The binder covers a surface of the bacterial glycine cleavage system H protein that includes an acidic loop near the N terminus, a hydrophobic patch between a helix and neighbouring strands, and part of a C-terminal helix. The binder is a nanobody, and its residues, like the target's, are numbered sequentially rather than by an antibody scheme. All structures and outcomes described here are predictions from a structural model, plausible but untested by experiment.

Target sequence: MRPDDYKYSESHEWIKYNEKKKEATVGITDYAVKQLADLVHIDLPKVGDNIEQGAPFGEIESVKTVADLVSPLTGKIIEVNKEVGGDLDTLKEEPFEDGWLIKIKPSDPAELESLMTKKEYEEFLEASEEDKEDKDDKKDEDVDEDDFV

Starting nanobody: QVQLVESGGGLVQAGGSLRLSCAVSGRTSRIYAMGWFRQAPGKEREFVAGIYSYRGTAYVADSAKGRFTISRDNAKNSVYLQMDSLKPEDTALYYCAATLDVGFFSMKDEDEYDYWGQGTQVTVSS

Predicted starting complex, target first:
Amino acid sequence: MRPDDYKYSESHEWIKYNEKKKEATVGITDYAVKQLADLVHIDLPKVGDNIEQGAPFGEIESVKTVADLVSPLTGKIIEVNKEVGGDLDTLKEEPFEDGWLIKIKPSDPAELESLMTKKEYEEFLEASEEDKEDKDDKKDEDVDEDDFV
Amino acid sequence: QVQLVESGGGLVQAGGSLRLSCAVSGRTSRIYAMGWFRQAPGKEREFVAGIYSYRGTAYVADSAKGRFTISRDNAKNSVYLQMDSLKPEDTALYYCAATLDVGFFSMKDEDEYDYWGQGTQVTVSS
């Protein structure tokens, strides 16, 4: 279940912001995990690297695809999850907890306002899932709801 | 089905500015992301900038960082590439591209984009 207090990005990263430390933890959502299927490799940045909102911070590879891991915030990498590279099953099983990927010290915390709440992300996915799963019945004739009910 | 039409190219002196436009028509509500690519003569096509449609998160390639800005105007169904501090090395045919498939992808990979415009020429003189 997606945590209520996290933020979410269009590129399917989640963000847990710690207000006391002014630090953000970042990982990929359950939606992203589902898209990847069998994971093969993950390439993560180094502590001390600078990153920008919207830029790739790493890559993840499955048997079927390679995708960018996109930073939701501008800042500096202060921690990288060293365990996840050796245990990709943790990423699949616990994407919101032990499957975290990086921690960032944000340089522009106002960027958090550009990210989605859980509700906004779920609405975004709902609209997108309708389009994606409406593959063969693209004749959006007049009853798009028949494909969902 | 979407259609993309680029405009705004032309001849400009080094140090100058141009604004490229990409007009989008068709099923525009289904667009997940858009990108600008460019191809100089004898070179492979390369990523310049991209933008997600829902919240407008943008990314600009290193070669154009600090000089180019990508933006969108959903009311006009248009995406723009503002190009400042142009260099002769920016001379290329510039393409706008779109993908409709929400998913986990690489924005810089031209193979992720299903729809392409015909391109607009940018020529930067010394």
């Amino acid at each position: 279940m997606r945590p209520d207090d996290y933020k979410y990005s269009e590129s399917h990263e989640w963000i847990k912001y710690n207000e006391k430390k002014k630090e953000a933890t970042v990982g990929i959502t359950d939606y992203a995990v589902k898209q990847l299927a069998d994971l093969v490799h993950i390439d993560l940045p180094k502590v001390g690297d600078n990153i920008e909102q919207g830029a790739p911070f790493g890559e993840i590879e499955s048997v079927k695809t390679v995708a960018d891991l996109v930073s939701p915030l501008t800042g500096k990498i202060i921690e990288v999850n060293k365990e996840v590279g050796g245990d990709l099953d943790t990423l699949k099983e616990e994407p919101f907890e032990d499957g975290w990927l990086i921690k960032i010290k944000p340089s522009d915390p106002a960027e958090l306002e550009s990210l989605m709440t859980k509700k906004e992300y779920e609405e975004f996915l709902e609209a997108s899932e309708e389009d994606k799963e409406d593959k063969d019945d693209k004749k959006d004739e007049d009853v798009d709801e028949d494909d969902f009910v | 089905q979407v259609q993309l039409v680029e405009s705004g190219g032309g001849l400009v002196q080094a140090g100058g500015s141009l604004r490229l436009s990409c007009a989008v028509s068709g099923r525009t509500s289904r667009i997940y992301a858009m990108g600008w690519f460019r191809q100089a003569p004898g070179k492979e096509r390369e990523f310049v900038a991209g933008i997600y449609s829902y919240r407008g998160t943008a990314y600009v390639a290193d070669s154009a960082k600090g000089r180019f800005t990508i933006s969108r105007d959903n009311a006009k169904n248009s995406v723009y590439l503002q190009m400042d501090s142009l260099k002769p090395e920016d001379t290329a045919l510039y393409y706008c591209a779109a993908t409709l498939d929400v998913g986990f992808f690489s924005m810089k990979d031209e193979d992720e984009y299903d729809y392409w415009g015909q391109g607009t020429q940018v020529t930067v003189s010394s």

Initially, the binder's CDR2 gathers around target E10, while CDR1 reaches target F124 and D131. CDR3 places F104 in the hydrophobic patch and hydrogen-bonds to target D68. Each candidate is built from the working design, the best so far, and its replacements are kept only if it improves on that design.

The first candidate modifies the binder through Y54→L, and predicted affinity holds steady. Leucine keeps the backbone hydrogen bond to target E10 and the packing against E10 and F124, but loses target M116, while binder G56 and T57 lose their bonds to E10. An aliphatic side chain apparently serves here, though without advantage, so Y54 stays.

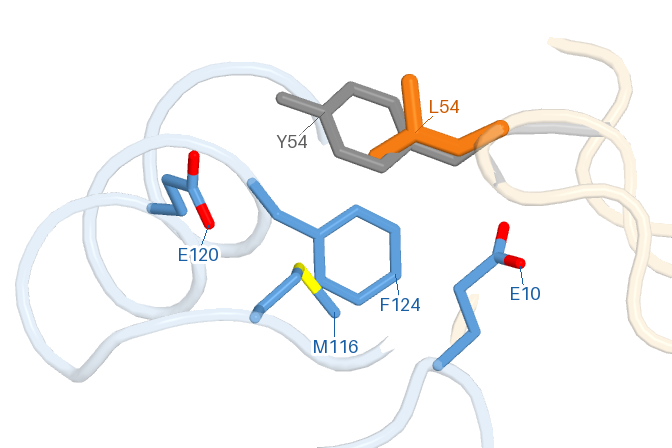
Y54→L beside target E10, M116, E120 and F124, with the old side chain gray, the new one orange and target residues blue. Each close-up shows one of several predicted models, with close polar atoms joined by dashes; the text counts only contacts that most of the models share.

Relative to the working design, S53→W/T57→I/K108→R makes the nanobody a better predicted binder. Binder I57 trades threonine's hydrogen bonds to target E10 for packing on target Q53, and W53, like the serine, only grazes E10. Where lysine merely brushed target P56, R108 rests against it and forms a salt bridge with target D68. Arginine's broad charged tip plausibly suits this acidic site, but its share of the gain is not isolated. All three replacements are carried forward.

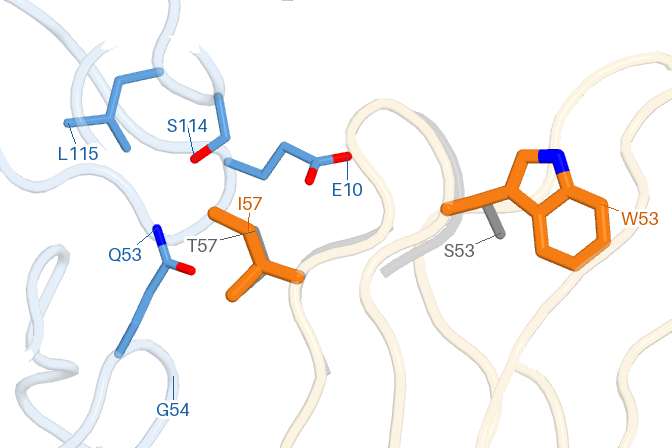
T57→I and S53→W with target E10, Q53, G54, S114 and L115.

If Y52→V/Y54→E/Y59→K is made, the nanobody is expected to bind far worse. The three tyrosines had covered target E10 and S11, M116 and F124, and the loop from G54 to P56. Without them the binder cannot be placed reliably, so new contacts are unknown. Lost aromatic surface and a negative charge near target E10 may both contribute.

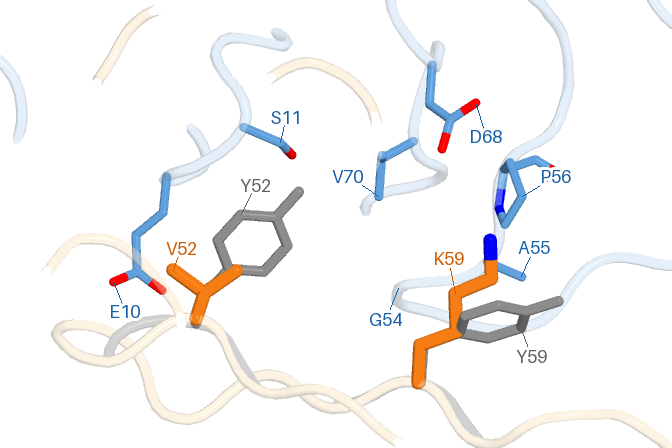
Y59→K and Y52→V laid onto the earlier design's pose, near target E10, S11, G54, A55 and P56.

Engineered into the working design, Y52→N/V102→R/R108→S greatly loosens predicted binding, again leaving no dependable arrangement of the complex. The candidate removes the ring beside target E10 and S11 and the salt bridge to target D68. It also puts a long, charged side chain where valine lay against target F124 and S128. Any of these could be costly.

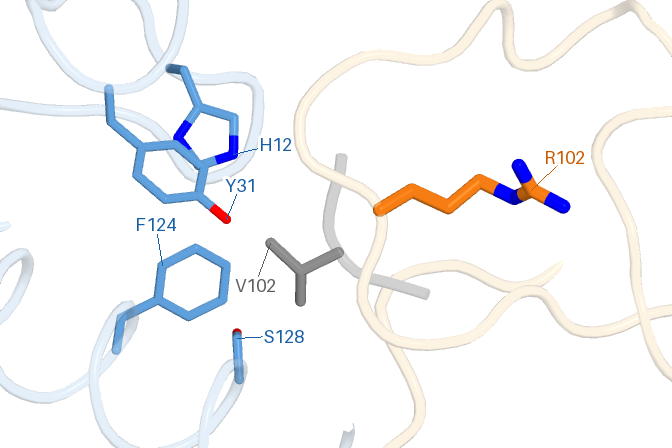
V102→R with target H12, Y31, F124 and S128.

R55→V is likely a setback for modelled affinity. Valine retains contact with target E10 and M116 and adds S114, but loses arginine's salt bridge to target E120 and its hydrogen bond to the L115 backbone. Binder R30 also loses its salt bridge to target D131. A short, branched, nonpolar side chain may be a poor match for this partly polar site, and R55 remains.

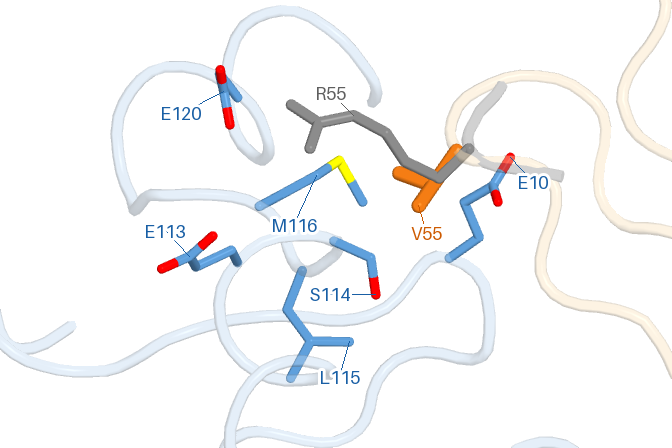
R55→V among target E10, S114, L115, M116 and E120.

When the binder is modified through Y52→G/I57→W/R108→K, its predicted affinity falls sharply. Glycine leaves nothing to pack on target E10 and S11, tryptophan adds bulk beside target Q53, and lysine replaces the arginine that paired with target D68. The resulting complex is too uncertain to separate these effects.

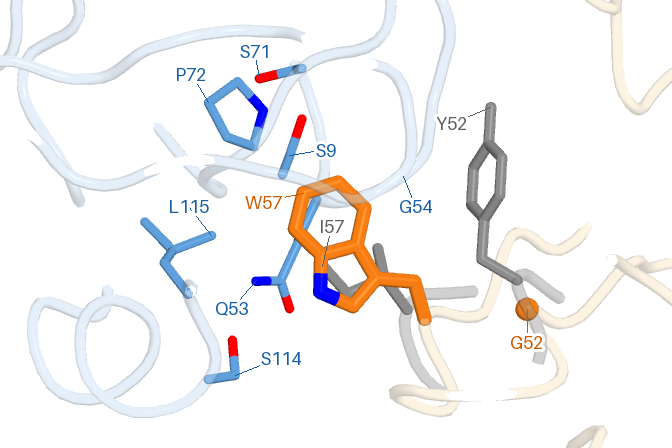
I57→W and Y52→G near target S9, Q53, G54, S71 and P72.

Compared with the working design, F104→M yields a better predicted binder. Methionine keeps target H12, A32, L36 and A67 but gives up the ring's contacts with S11, I28, I60 and L69. Backbone hydrogen bonds appear from binder M104 to target Q35 and from binder M107 to target D68, while binder R30 loosens its hold on target D131. The flexible side chain may let CDR3 settle more favorably despite touching less of the patch. M104 joins the working design.

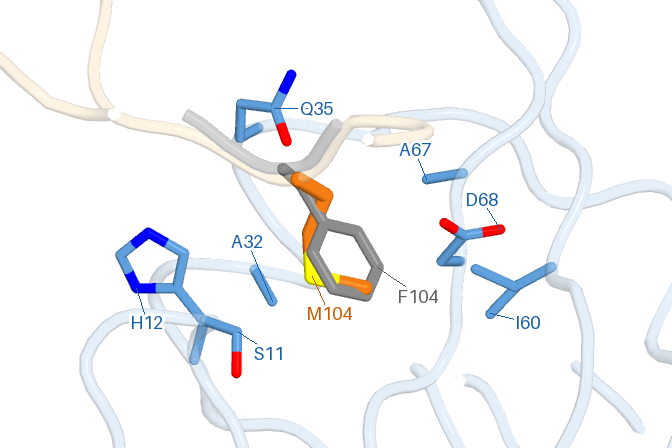
F104→M with target S11, H12, A32, Q35, I60, A67 and D68.

With F105→V, the nanobody is expected to bind worse. The backbone hydrogen bond with target D68 survives, and valine adds packing on target A67. However, binder M104 loses target H12 and A32, and binder Y54 loses target F124. Branching close to the backbone may shift the loop, at a cost that renewed pairing of binder R30 with target D131 does not repay.

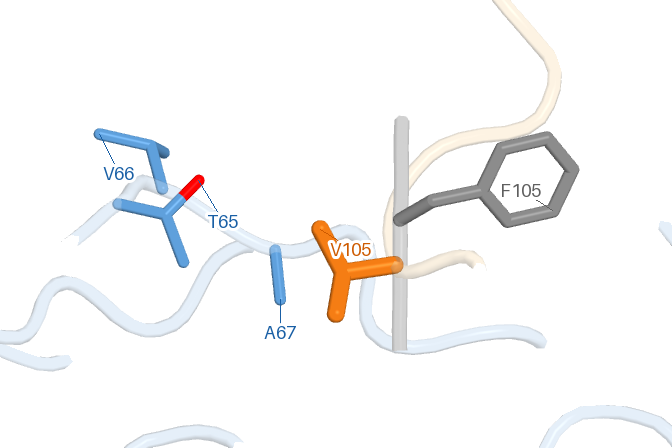
F105→V beside target T65, V66 and A67.

Introduced into the working design, Y52→W preserves predicted binding. Tryptophan covers target E10 and S11 as tyrosine does and extends to V70, while binder S106 gains a hydrogen bond to the backbone of target D68. The site seems to have room for a larger ring without rewarding it, so Y52 is retained.

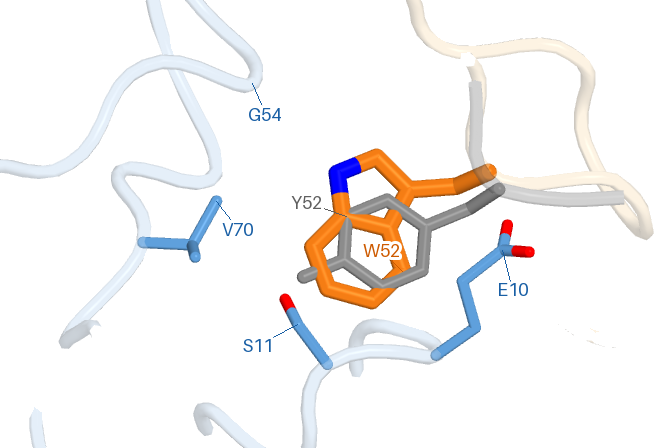
Y52→W with target E10, S11, G54 and V70.

Y52→W/A58→S/L100→T is predicted to be a wash. The tryptophan again lies on target E10 and S11, here adding both G54 and V70. Binder position 58 only skims target Q53 and G54, and position 100 has no consistent contact before or after, which may explain why small polar residues are tolerated at both.

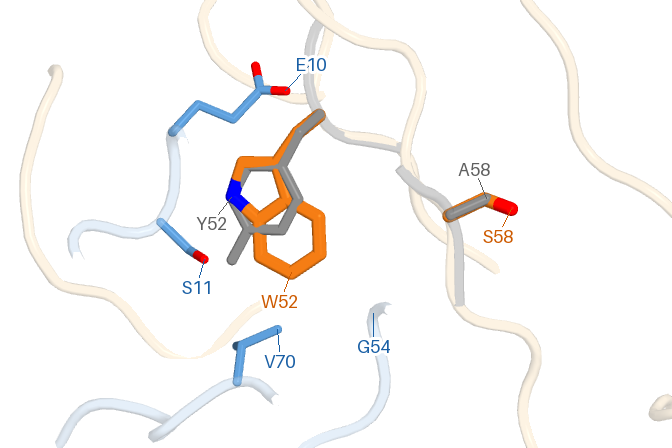
Y52→W and A58→S with target E10, S11, G54 and V70.

Modified through R30→S/Y52→W/Y54→L, the binder keeps about the same computed affinity. Its S30 hydrogen-bonds to target D131, which arginine now scarcely reaches, and W52 again adds target G54 and V70. Binder L54 packs on target E10 and F124 but gives up M116. The added contacts bring no net benefit, and the working design stands.

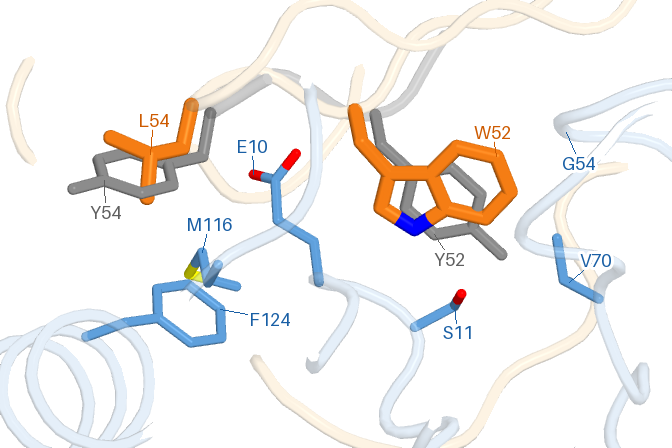
Y52→W and Y54→L among target E10, S11, G54, V70, M116 and F124.

Relative to the working design, A58→S alone gives an equivalent predicted binder. Serine, like alanine, sits at the fringe of the interface near target Q53 and G54, and its hydroxyl finds no partner on the target.

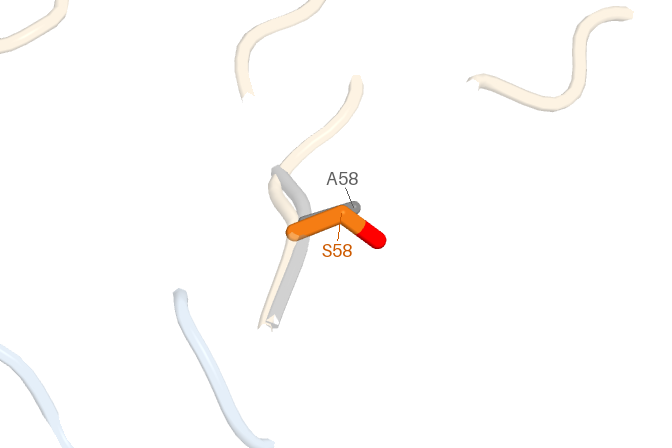
A58→S, with no target residue close enough to be drawn.

If R30→S is made by itself, the nanobody is expected to bind equally well. Serine packs on target D131, whereas arginine makes only glancing contact with target A127 and D131. A positive charge therefore appears unnecessary here, despite the salt bridge in the starting complex.

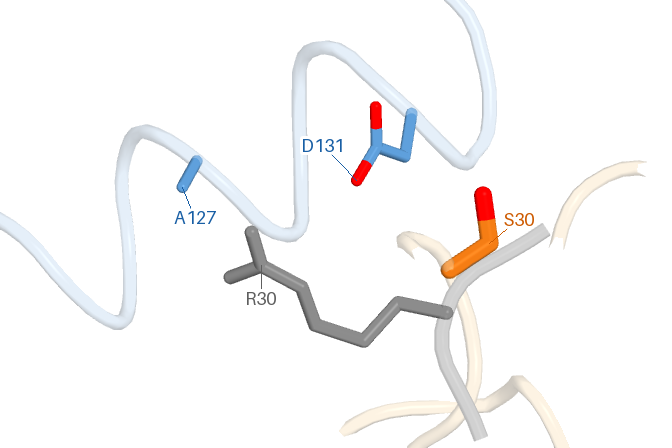
R30→S beside target A127 and D131.

Built into the working design, Y52→E greatly weakens predicted binding, and the model finds no convincing placement. A carboxylate replaces the ring that lay on target E10 and S11, probably combining lost packing with repulsion from E10. This single replacement shows the position's sensitivity. It also suggests, without proving, that losing the ring contributed to the earlier declines with valine, asparagine and glycine.

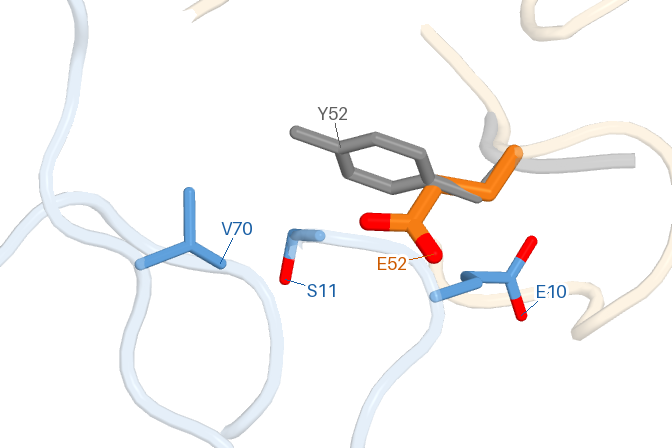
Y52→E laid onto the earlier design's pose, with target E10, S11 and V70.

Y32→V is predicted to be a setback. This CDR1 tyrosine spans two parts of the target, hydrogen-bonding to the E10 backbone and packing on F124. Valine, lacking both the hydroxyl and the reach, does neither, which probably accounts for the decline. Binder M107 also loses its bond to target D68, although binder S106 gains one.

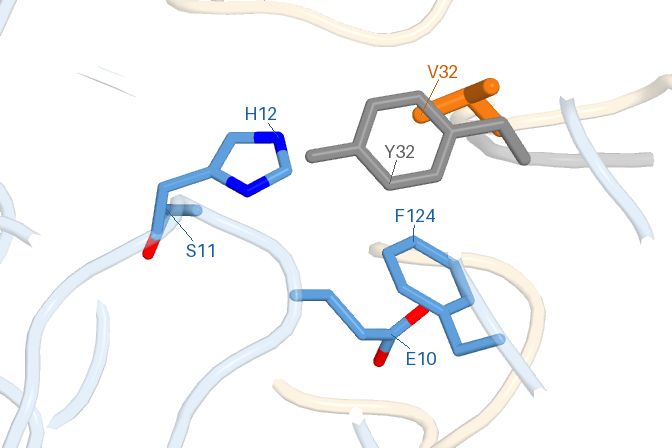
Y32→V with target E10, S11, H12 and F124.

When the binder is altered through Y59→L/S106→D/R108→K, its modelled affinity drops steeply. Leucine keeps target A55 and P56 but loses G54, and lysine maintains the salt bridge to target D68. Aspartate replaces a serine that bonded to the backbone of target V66, bringing a negative charge against target D68, which also loses its bond from binder M107. Repulsion is a plausible cause, although the other replacements may share responsibility.

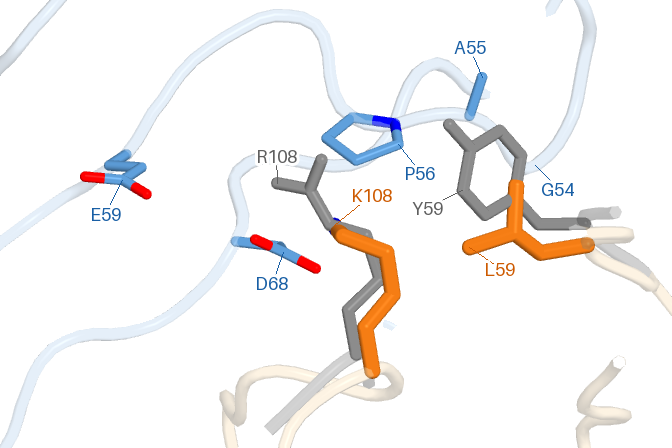
Y59→L and R108→K with target G54, A55, P56, E59 and D68.

Compared with the working design, R55→Q gives an equivalent predicted binder. Glutamine keeps target E10 and M116 but loses the salt bridge to E120 and the bonds to the S114 and L115 backbones. Elsewhere, binder Y52 gains target V70 and binder D101 pairs with target K135, perhaps compensating. The E120 salt bridge thus seems dispensable, and valine's earlier cost more likely reflects its shape or lack of polarity. R55 is kept.

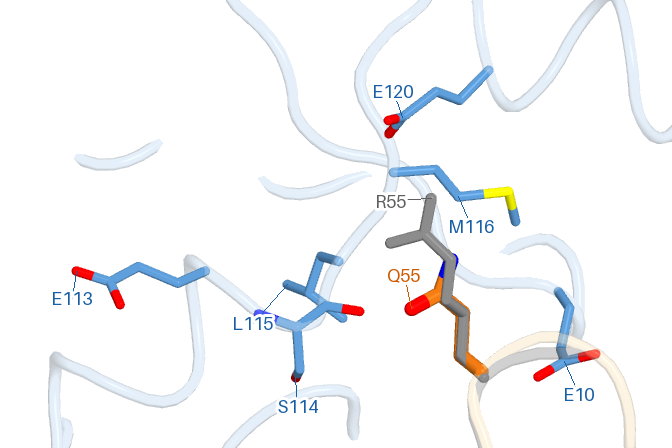
R55→Q among target E10, S114, L115, M116 and E120.

With Y54→H/S106→D/Y115→E, the nanobody is expected to bind worse. Histidine retains target E10 and F124 but loses M116, a loss tolerated with leucine, and binder position 115 makes no lasting contact either way. Binder D106 again sits against the like charge of target D68, which strengthens the case for repulsion without isolating it.

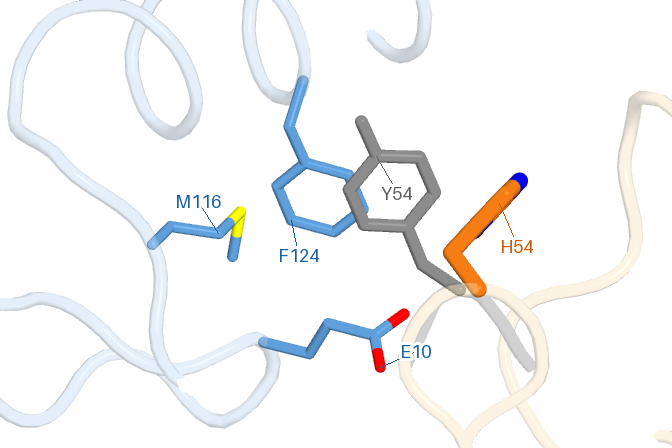
Y54→H beside target E10, M116 and F124.

The best design overall carries S53→W/T57→I/F104→M/K108→R. It is predicted to bind far better than the starting nanobody, and its interface is modelled with confidence.

Final nanobody: QVQLVESGGGLVQAGGSLRLSCAVSGRTSRIYAMGWFRQAPGKEREFVAGIYWYRGIAYVADSAKGRFTISRDNAKNSVYLQMDSLKPEDTALYYCAATLDVGMFSMRDEDEYDYWGQGTQVTVSS

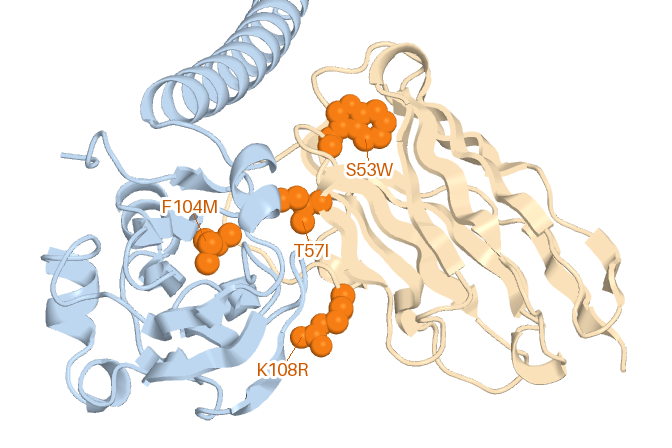
The whole final complex, with the target pale blue, the binder pale orange and side chains that differ from the start as orange spheres.

The predictions favor a binder that surrounds target E10 with aromatic packing and backbone hydrogen bonds. On the binder, this means tyrosine at 32 and tyrosine or tryptophan at 52, with tyrosine or leucine at 54 against target F124 and a long polar residue, arginine or glutamine, at 55. Binder I57 and Y59 cover the target loop from Q53 to P56, though neither is tested alone, while binder positions 30 and 58 accept serine without benefit.

In CDR3, the predictions favor flexible methionine over phenylalanine at 104 for the hydrophobic patch, and phenylalanine over valine at 105. Evidence from combined replacements also supports a neutral serine at 106 and arginine at 108, both near target D68. The changes to avoid are loss of the ring at binder position 52, valine at 32, 55 or 105, and acidic side chains facing target E10 or, probably, D68.